The nanobody described here covers a largely greasy surface on its target, non-structural maintenance of chromosomes element 4 (Nse4) from the fungus Suillus. The surface is built from helices, a strand and the loops between them. Valines, leucines and a cysteine supply most of its area, and a few acidic and polar groups interrupt it. Nse4 is a subunit of the SMC5/6 complex, which helps maintain chromosomes. The complexes and the verdicts on binding were all computed from modeled structures, so each effect below is a prediction and not a measurement.

Target sequence: MFLCSVTQIHRIVCEEVIINLFNLVINPHSFGQSVENIYYLTFLINDGVCGMDFTEEGEPVICDSVVCLESCLDDGSRGIDNNCQQMLEFDMATWRRAIEVFNITHSVIPHRL

Starting binder sequence: QVQLQESGGGLVQAGGSLRLSCAASGRSISTYNVGWFRQAPGKEREFVAAVFASGGRTYYADSVKGRFTISRDNAKNTVFLQMNSLKPEDTAVYYCAGHDPEDYSGSGYLSIYWGKGTQVTVSS

Predicted starting complex, target first:
Amino acid sequence: MFLCSVTQIHRIVCEEVIINLFNLVINPHSFGQSVENIYYLTFLINDGVCGMDFTEEGEPVICDSVVCLESCLDDGSRGIDNNCQQMLEFDMATWRRAIEVFNITHSVIPHRL
Amino acid sequence: QVQLQESGGGLVQAGGSLRLSCAASGRSISTYNVGWFRQAPGKEREFVAAVFASGGRTYYADSVKGRFTISRDNAKNTVFLQMNSLKPEDTAVYYCAGHDPEDYSGSGYLSIYWGKGTQVTVSS
């Protein structure tokens, strides 16, 4: 069940093609599940399955590596590892602020009871 | 352990068509997500089109939407890029790249495989 979480997140990213980072990972009904979602996403990014990019407006988005090739893997000269590190520093205050700022009303990754 | 090889490039007049192939050997790419990228001299590599294994979804850069069609033929182990209404600004080396998202869960390491590129030149 939990072992399918990485595959489920990747499937959602592929179905959406490009999806806002916070819309993907934030569960407005559970801080704990939001942290879990971020953890699995950093795994996908670090392994090069997904990438993170920014829109012209500066919005962070996630897509499959065949659309965007940015990853947390580092050749020693890029700051991609910093993006993964910042995602892991997610706390409850940040969670509440992200819900407000991005108007998050539902969880794209299904809520578990 | 998959090797990708592009073919079908060449010289064509503006308004013409070309069909690029990304042929795979070593493993079936039926479960692969595959994308096309291009790079013109002195420019950054840019995304062109992608086809996803799950659901067969496709996605296109705005600059090629409506003119290019990506498709997959699993029997030939090949992904195609049909390029119509070509413009001089489409001139570039075209690369295919892909990975198997299912390989992720079994190995603990995923790789993105790249072809060596095929030149497309569109003359006016």

Residues were numbered sequentially along each chain as shown, not by an antibody scheme. In the starting model, the binder's CDR1 residue Asn33 hydrogen-bonded to target Asp64 and packed against Val66. From CDR2, Phe52 lay over Cys14, Asp64, Val66 and Val67, Tyr59 covered Val17, Ile18 and Val67, and Arg57 hydrogen-bonded to the backbone of Glu15. From CDR3, His99 hydrogen-bonded to Asp64 and Ser65, Pro101 met His10, Tyr104 packed on Val6, Leu44 and Asp47, and Leu110 touched Val49. Framework residues Phe37, Phe47 and Trp114 added contacts with Val66, Val67 and Leu69. This design was the first template.

## Tyr59Asn + Tyr104Phe

The interface with the target after Tyr59Asn + Tyr104Phe was plausibly less stable, by prediction, and the template was kept. Tyr59 in CDR2 had packed on target residues Val17, Ile18 and Val67, and Tyr104 in CDR3 on Val6, Leu44 and Asp47. The mutant's model gave no trustworthy placement, so its new contacts could not be read. Asparagine, small and polar, probably suited the greasy patch under position 59 poorly, but the share of each replacement remained unknown.

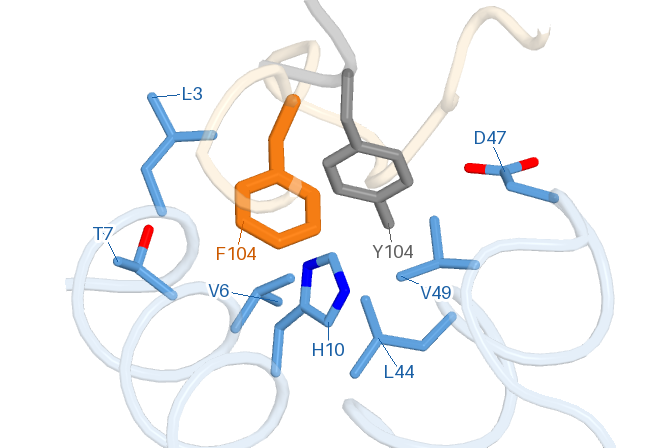
Close-up of Tyr104Phe, old side chain gray and new one orange, with target residues Leu3, Val6, Thr7, His10, Leu44, Asp47 and Val49 in blue. The close-ups each come from a single predicted structure, whose polar contacts are dashed; the discussion ignores those that don't recur across predictions.

## Ser54Thr + His99Tyr

Applied to this binder, Ser54Thr + His99Tyr was predicted to be detrimental to binding the target, and the template stood. Ser54 in CDR2 had only grazed Glu15. His99 in CDR3 had done more, packing on Val49 and hydrogen-bonding to Asp64 and Ser65. No reliable pose emerged for the mutant. Tyrosine is larger than histidine and lacks its ring nitrogens, which may have cost the polar contacts, although the pair was not separated.

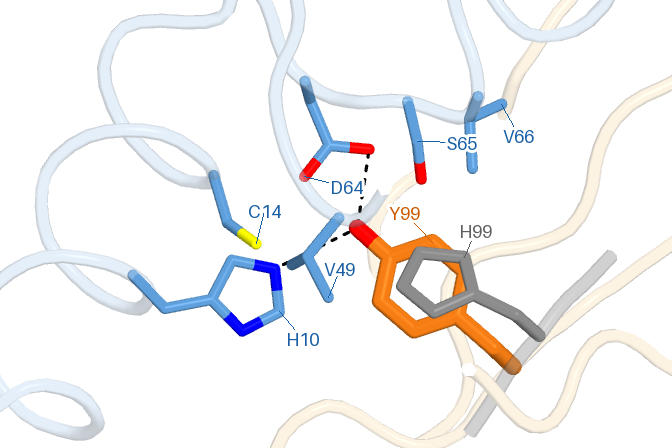
Close-up of His99Tyr with target residues His10, Cys14, Val49, Asp64, Ser65 and Val66.

## Asn33Asp + Tyr59Leu

What Asn33Asp + Tyr59Leu did, basically, was reduce predicted binding, and neither replacement was carried forward. Asn33 in CDR1 had hydrogen-bonded to target Asp64 and packed on it and on Val66, while Tyr59 had covered Val17, Ile18 and Val67. The new side chains could not be placed with confidence. An aspartate at position 33 would probably have set one negative charge against another at Asp64. Whether leucine at position 59 also did harm could not be told.

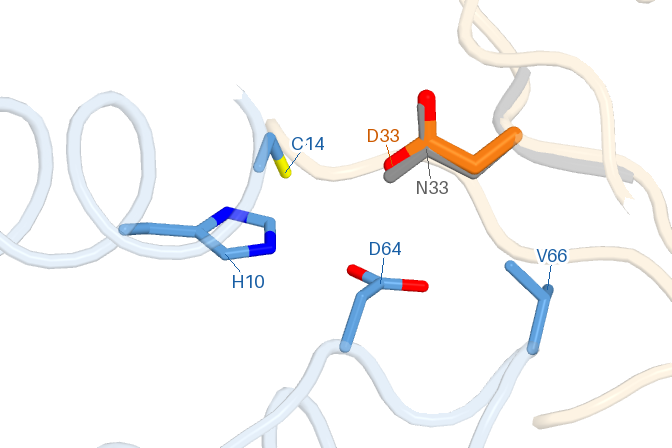
Close-up of Asn33Asp, the variant laid onto the earlier design's pose, with target residues His10, Cys14, Asp64 and Val66.

## Val34Trp + Arg57Phe

The predicted affinity of the Val34Trp + Arg57Phe variant for the target decreased, leaving the template unchanged. Val34 in CDR1 had made only marginal contact with Val66. Arg57 in CDR2 had packed on Glu15 and hydrogen-bonded to its backbone. The mutant's pose was too uncertain to show what replaced these contacts. Phenylalanine has neither the charge nor the hydrogen-bonding groups of arginine, a likely loss beside an acidic residue, but the much larger tryptophan may have contributed as well.

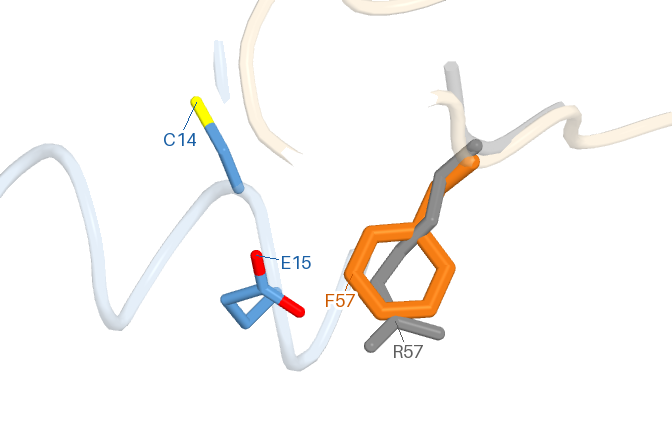
Close-up of Arg57Phe, the variant laid onto the earlier design's pose, with target residues Cys14 and Glu15.

## Val34His

With Val34His entered alone, predicted binding deteriorated relative to the template, which was retained. The valine in CDR1 had lain at the edge of target Val66, with little direct contact to lose. The model offered no dependable position for the histidine. A larger, more polar side chain was probably unwelcome next to the greasy Val66, and the outcome suggested that position 34 mattered more than its slight contact implied.

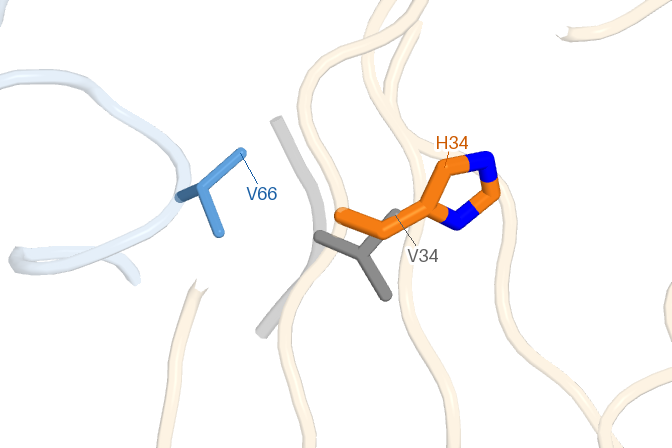
Close-up of Val34His with target residue Val66.

## Ala50Tyr

The interface with the target after Ala50Tyr was plausibly less stable in the computed comparison, so alanine was kept. Ala50, in CDR2, had come only lightly against target residues Val66 and Val67. The tyrosine mutant did not settle into a believable pose. As the exchange put a large aromatic ring where a single methyl group had been, crowding was the likeliest explanation.

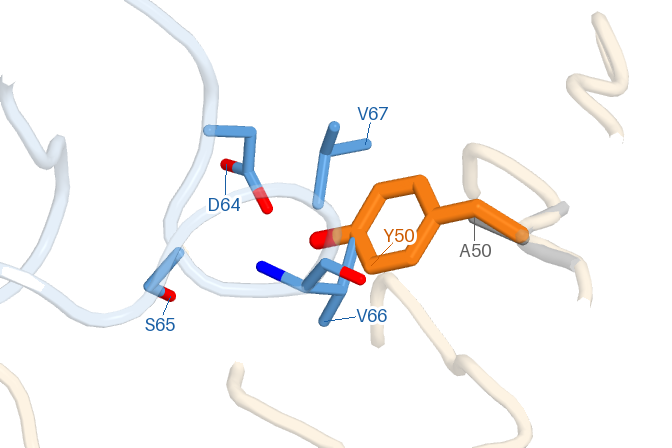
Close-up of Ala50Tyr, the variant laid onto the earlier design's pose, with target residues Asp64, Ser65, Val66 and Val67.

## Phe52Leu

Applied to this binder, Phe52Leu was predicted to be detrimental to binding the target, and the template kept its phenylalanine. From CDR2, Phe52 had spread over Cys14, Asp64, Val66 and Val67, a central share of the contact. Where leucine would have sat could not be judged from the model. Leucine is also greasy, so the loss probably reflected its smaller size and missing aromatic ring.

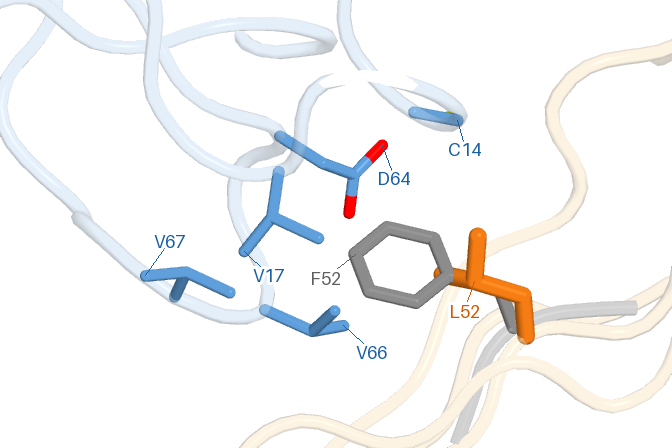
Close-up of Phe52Leu, the variant laid onto the earlier design's pose, with target residues Cys14, Val17, Asp64, Val66 and Val67.

## Pro101Asn

What Pro101Asn did, basically, was reduce binding in the prediction, and proline stayed in the template. Pro101, in CDR3, had packed against target His10. With asparagine there, the complex could not be modeled confidently, and no new contact could be assigned. The polar amide probably made a poorer packing partner for the histidine ring than the greasy proline.

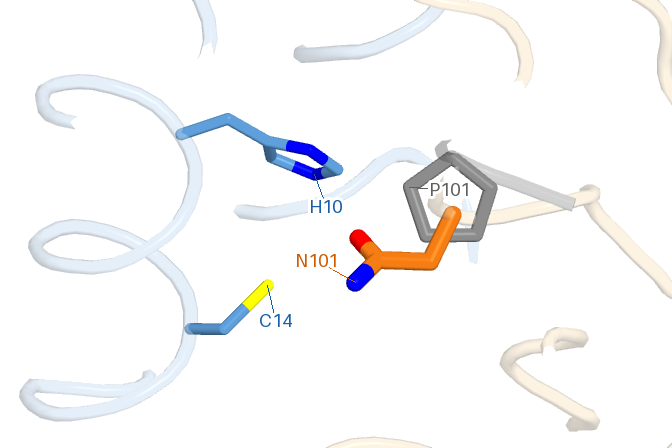
Close-up of Pro101Asn, the variant laid onto the earlier design's pose, with target residues His10 and Cys14.

## Leu110Tyr

The predicted affinity of the Leu110Tyr variant for the target increased, and this mutant became the template. Leu110, in CDR3, had packed on Val49, and Tyr110 still did. Elsewhere, Tyr104 gained a hydrogen bond to the backbone of Phe43, while His99 lost its packing on Val49. The larger aromatic ring may have covered the valine more fully. As the only replacement made, it could be credited with the gain.

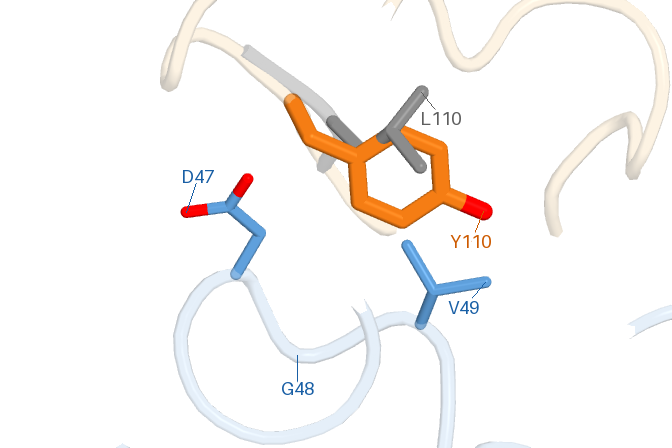
Close-up of Leu110Tyr with target residues Asp47, Gly48 and Val49.

## Tyr104Phe + Gly106Gln

With Tyr104Phe + Gly106Gln entered together, predicted binding deteriorated greatly relative to the template, which was not altered. Tyr104 had by now packed on Val6, Leu44, Asp47 and Val49, with hydrogen bonds to Asp47 and to the backbone of Phe43. Gly106, also in CDR3, had just brushed Phe2 and Leu3. The mutant yielded no usable pose. Phenylalanine lacks the hydroxyl needed for those hydrogen bonds, a probable part of the loss, though the bulkier glutamine could not be cleared.

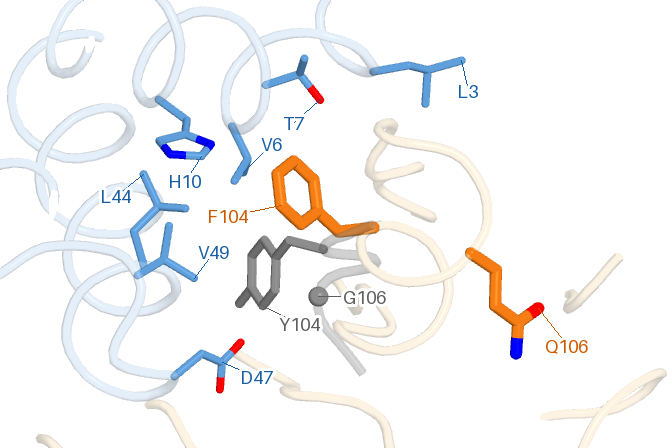
Close-up of Tyr104Phe from the double mutant with Gly106Gln, showing target residues Leu3, Val6, Thr7, His10, Leu44, Asp47 and Val49.

## Asn33Lys

The interface with the target after Asn33Lys was plausibly far less stable, as modeled, and asparagine was retained. In the template, Asn33 had hydrogen-bonded to Asp64 and packed on Val66. Lysine could not be placed reliably. Its positive charge should have been attracted to Asp64, so charge did not explain the large loss. The greater length of the side chain was a more plausible cause.

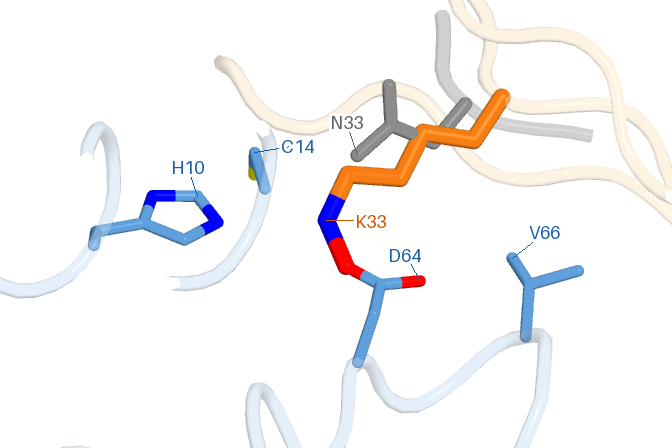
Close-up of Asn33Lys with target residues His10, Cys14, Asp64 and Val66.

## Asp103Gly + Ser111Glu

Applied to this binder, Asp103Gly + Ser111Glu was predicted to be beneficial for binding the target, and both replacements entered the template. Both positions lie in CDR3, yet neither the old side chains nor the new ones held a lasting contact with the target. The contacts therefore did not explain the gain. One replacement removed a negative charge and the other added one. They were made together, so neither could be credited alone.

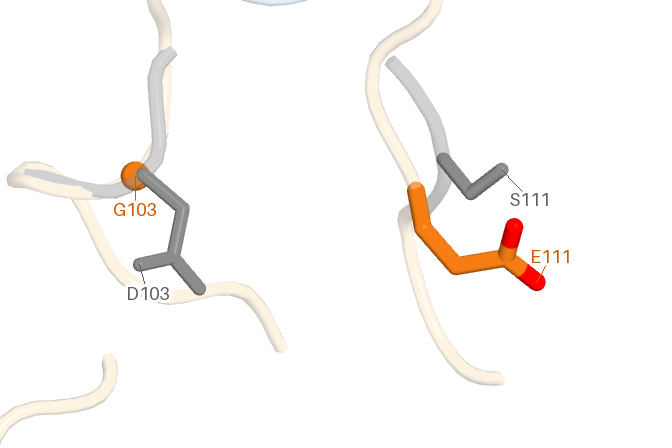
Close-up of Asp103Gly + Ser111Glu, with no target residue close enough to be drawn.

## Gly35Pro + Gly108Arg

What Gly35Pro + Gly108Arg did, basically, was reduce predicted binding by a large margin, and the template kept both glycines. Gly35 in CDR1 had skimmed Val66, and Gly108 in CDR3 had skimmed Asp47. The mutant's arrangement at the interface stayed unresolved. Each replacement put a larger side chain where there had been none, so crowding was a reasonable guess, but the two effects could not be divided.

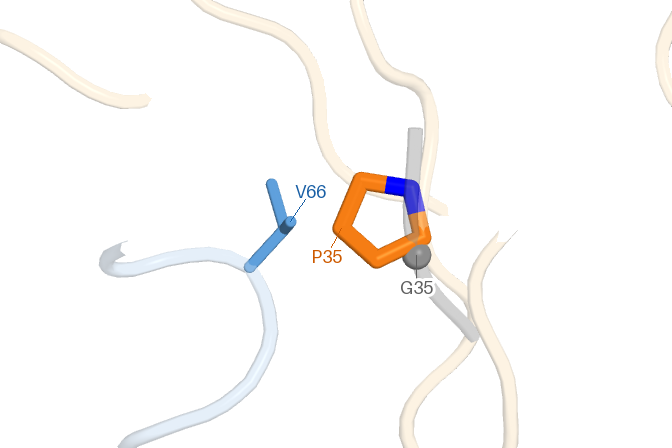
Close-up of Gly35Pro, the variant laid onto the earlier design's pose, with target residue Val66.

## Tyr59Arg + Tyr110Asn

The predicted affinity of the Tyr59Arg + Tyr110Asn variant for the target decreased sharply, and the template was unchanged. Tyr59 had packed on Val17, Ile18 and Val67, and Tyr110 on Val49. No contact of the new side chains could be read with confidence. Both replacements exchanged an aromatic ring for a more polar group over greasy target residues, a probable reason for the loss, in unknown proportions.

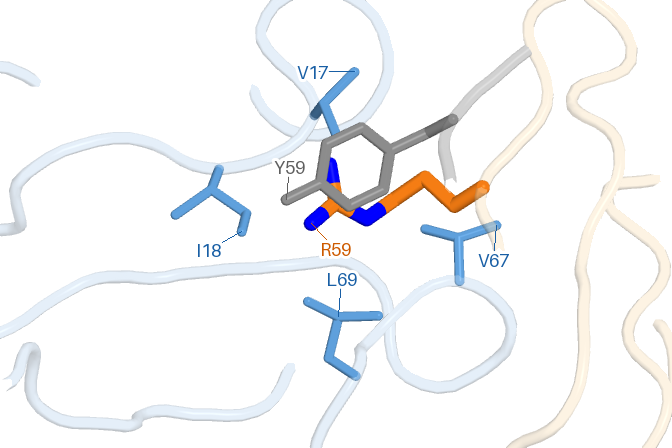
Close-up of Tyr59Arg with target residues Val17, Ile18, Val67 and Leu69.

## Ser105Tyr

With Ser105Tyr entered alone, predicted binding improved relative to the template, and the mutant took its place. Ser105, in CDR3, had scarcely met Phe2 and Leu3. Tyr105 packed on Thr7, His10 and Arg11 and hydrogen-bonded to His10. Tyr110 gained packing on Asp47 and a hydrogen bond to the backbone of Gly48, and His99 gained one to Ser65. In exchange, Arg45 lost its packing on Leu69, and Tyr104 lost its packing on Asp47 and its hydrogen bond to the Phe43 backbone. The large, partly polar tyrosine probably filled a space that serine had left open.

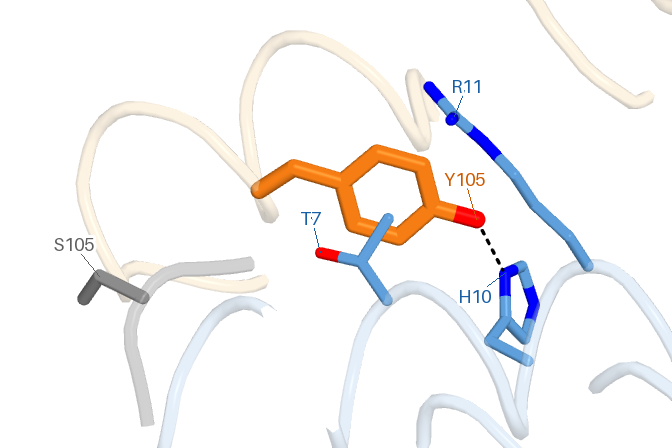
Close-up of Ser105Tyr, the old binder laid onto the new pose, with target residues Thr7, His10 and Arg11.

## Arg57Pro + Tyr110Leu

The interface with the target after Arg57Pro + Tyr110Leu was plausibly much less stable, according to the model, and the template held. Arg57 had packed on Glu15 and hydrogen-bonded to the backbone of Cys14. Tyr110 had packed on Asp47, Gly48 and Val49, with hydrogen bonds to Ser65 and the Gly48 backbone. The mutant's binding pose was not credible enough to interpret. Neither proline nor leucine has a side chain able to hydrogen-bond, which probably counted against the pair.

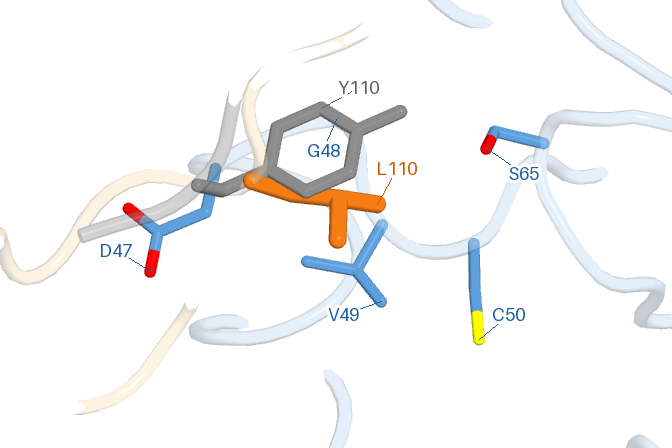
Close-up of Tyr110Leu, the variant laid onto the earlier design's pose, with target residues Asp47, Gly48, Val49, Cys50 and Ser65.

## Ala97Met

Applied to this binder, Ala97Met was predicted to be detrimental to binding the target, and alanine remained in the template. Ala97, in CDR3, had touched Val66 only slightly. Met97 packed on both Ser65 and Val66, but His99 lost its packing on Asp64. The added bulk possibly disturbed the neighboring histidine, so that the new contacts did not pay for themselves.

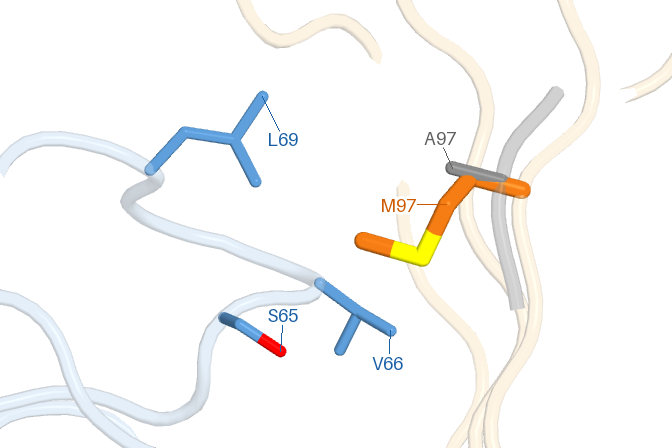
Close-up of Ala97Met with target residues Ser65, Val66 and Leu69.

## Tyr59Phe + Gly98Arg

What Tyr59Phe + Gly98Arg did, basically, was reduce binding heavily in the prediction, and the template was left as it was. Tyr59 had packed on Val17, Ile18 and Val67, and Gly98 in CDR3 had barely reached Val66. The model could not fix the mutant's position on the target. Phenylalanine keeps the aromatic ring, so the long, charged arginine beside a greasy valine was the likelier offender, though this was not isolated.

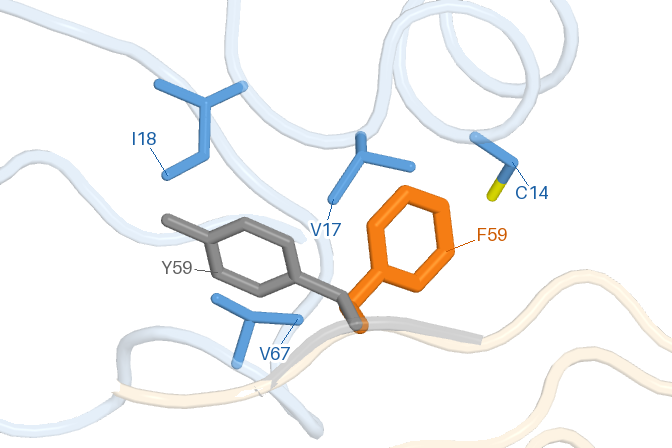
Close-up of Tyr59Phe, the variant laid onto the earlier design's pose, with target residues Cys14, Val17, Ile18 and Val67.

## Ala97His + Tyr105Phe

The predicted affinity of the Ala97His + Tyr105Phe variant for the target decreased, and neither replacement was adopted. His97 packed on Ser65 and Val66 and hydrogen-bonded to Ser65, more than Ala97 had offered. Phe105 kept only the packing on Thr7, losing His10 and Arg11. Tyr110 gained packing and a hydrogen bond at His10, and Tyr104 gained Leu3, but Pro101 lost His10 and Tyr104 lost Leu44 and Val49. Without its hydroxyl, Phe105 could not hydrogen-bond to His10, a probable but unisolated cause.

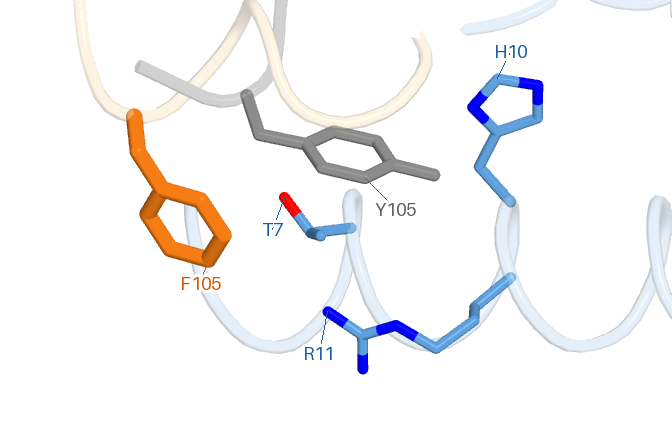
Close-up of Tyr105Phe with target residues Thr7, His10 and Arg11.

## The best design

The best design was the Ser105Tyr mutant, which also carried Leu110Tyr, Asp103Gly and Ser111Glu. It was predicted to bind far better than the starting design, through a confidently modeled interface.

Final binder sequence: QVQLQESGGGLVQAGGSLRLSCAASGRSISTYNVGWFRQAPGKEREFVAAVFASGGRTYYADSVKGRFTISRDNAKNTVFLQMNSLKPEDTAVYYCAGHDPEGYYGSGYYEIYWGKGTQVTVSS

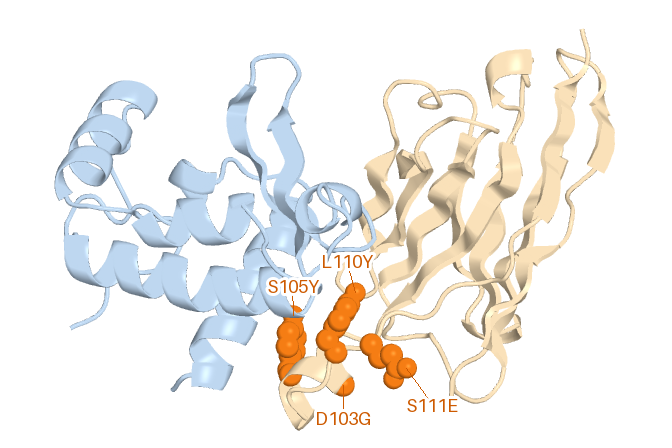
The whole final complex, target pale blue and binder pale orange, with the side chains that differ from the start shown as orange spheres.

## What this target wants from a binder

The predictions favored aromatic side chains over the target's greasy surface. Phe52 served Cys14, Val17 and Val67, and the smaller leucine was predicted to be worse. At position 110, tyrosine was favored over leucine when tested alone, and it came to reach Asp47, Gly48, Val49 and Ser65. Tyrosine at position 105 was favored over serine and engaged Thr7, His10 and Arg11. Tyr59 and Tyr104 probably belonged to the same group, but every replacement there was paired with another, so their individual worth stayed uncertain.

Polar contacts called for a close fit. Asn33 suited Asp64 better than lysine did, and probably better than aspartate. His99, bonded to Asp64 and Ser65, and Arg57, beside Glu15, appeared worth keeping, though they too were tested only in pairs. Glu102, never varied, formed a salt bridge with Arg11 in the final model.

Where the binder ran close to Val66 and Val67, the predictions favored small residues: Ala50, Ala97 and Val34 were each better than a larger side chain tried alone. Glycines 35, 98, 106 and 108 probably deserved the same caution. Pro101 was favored over asparagine against His10. The gain from Asp103Gly + Ser111Glu was best kept as a pair, since no contact explained it.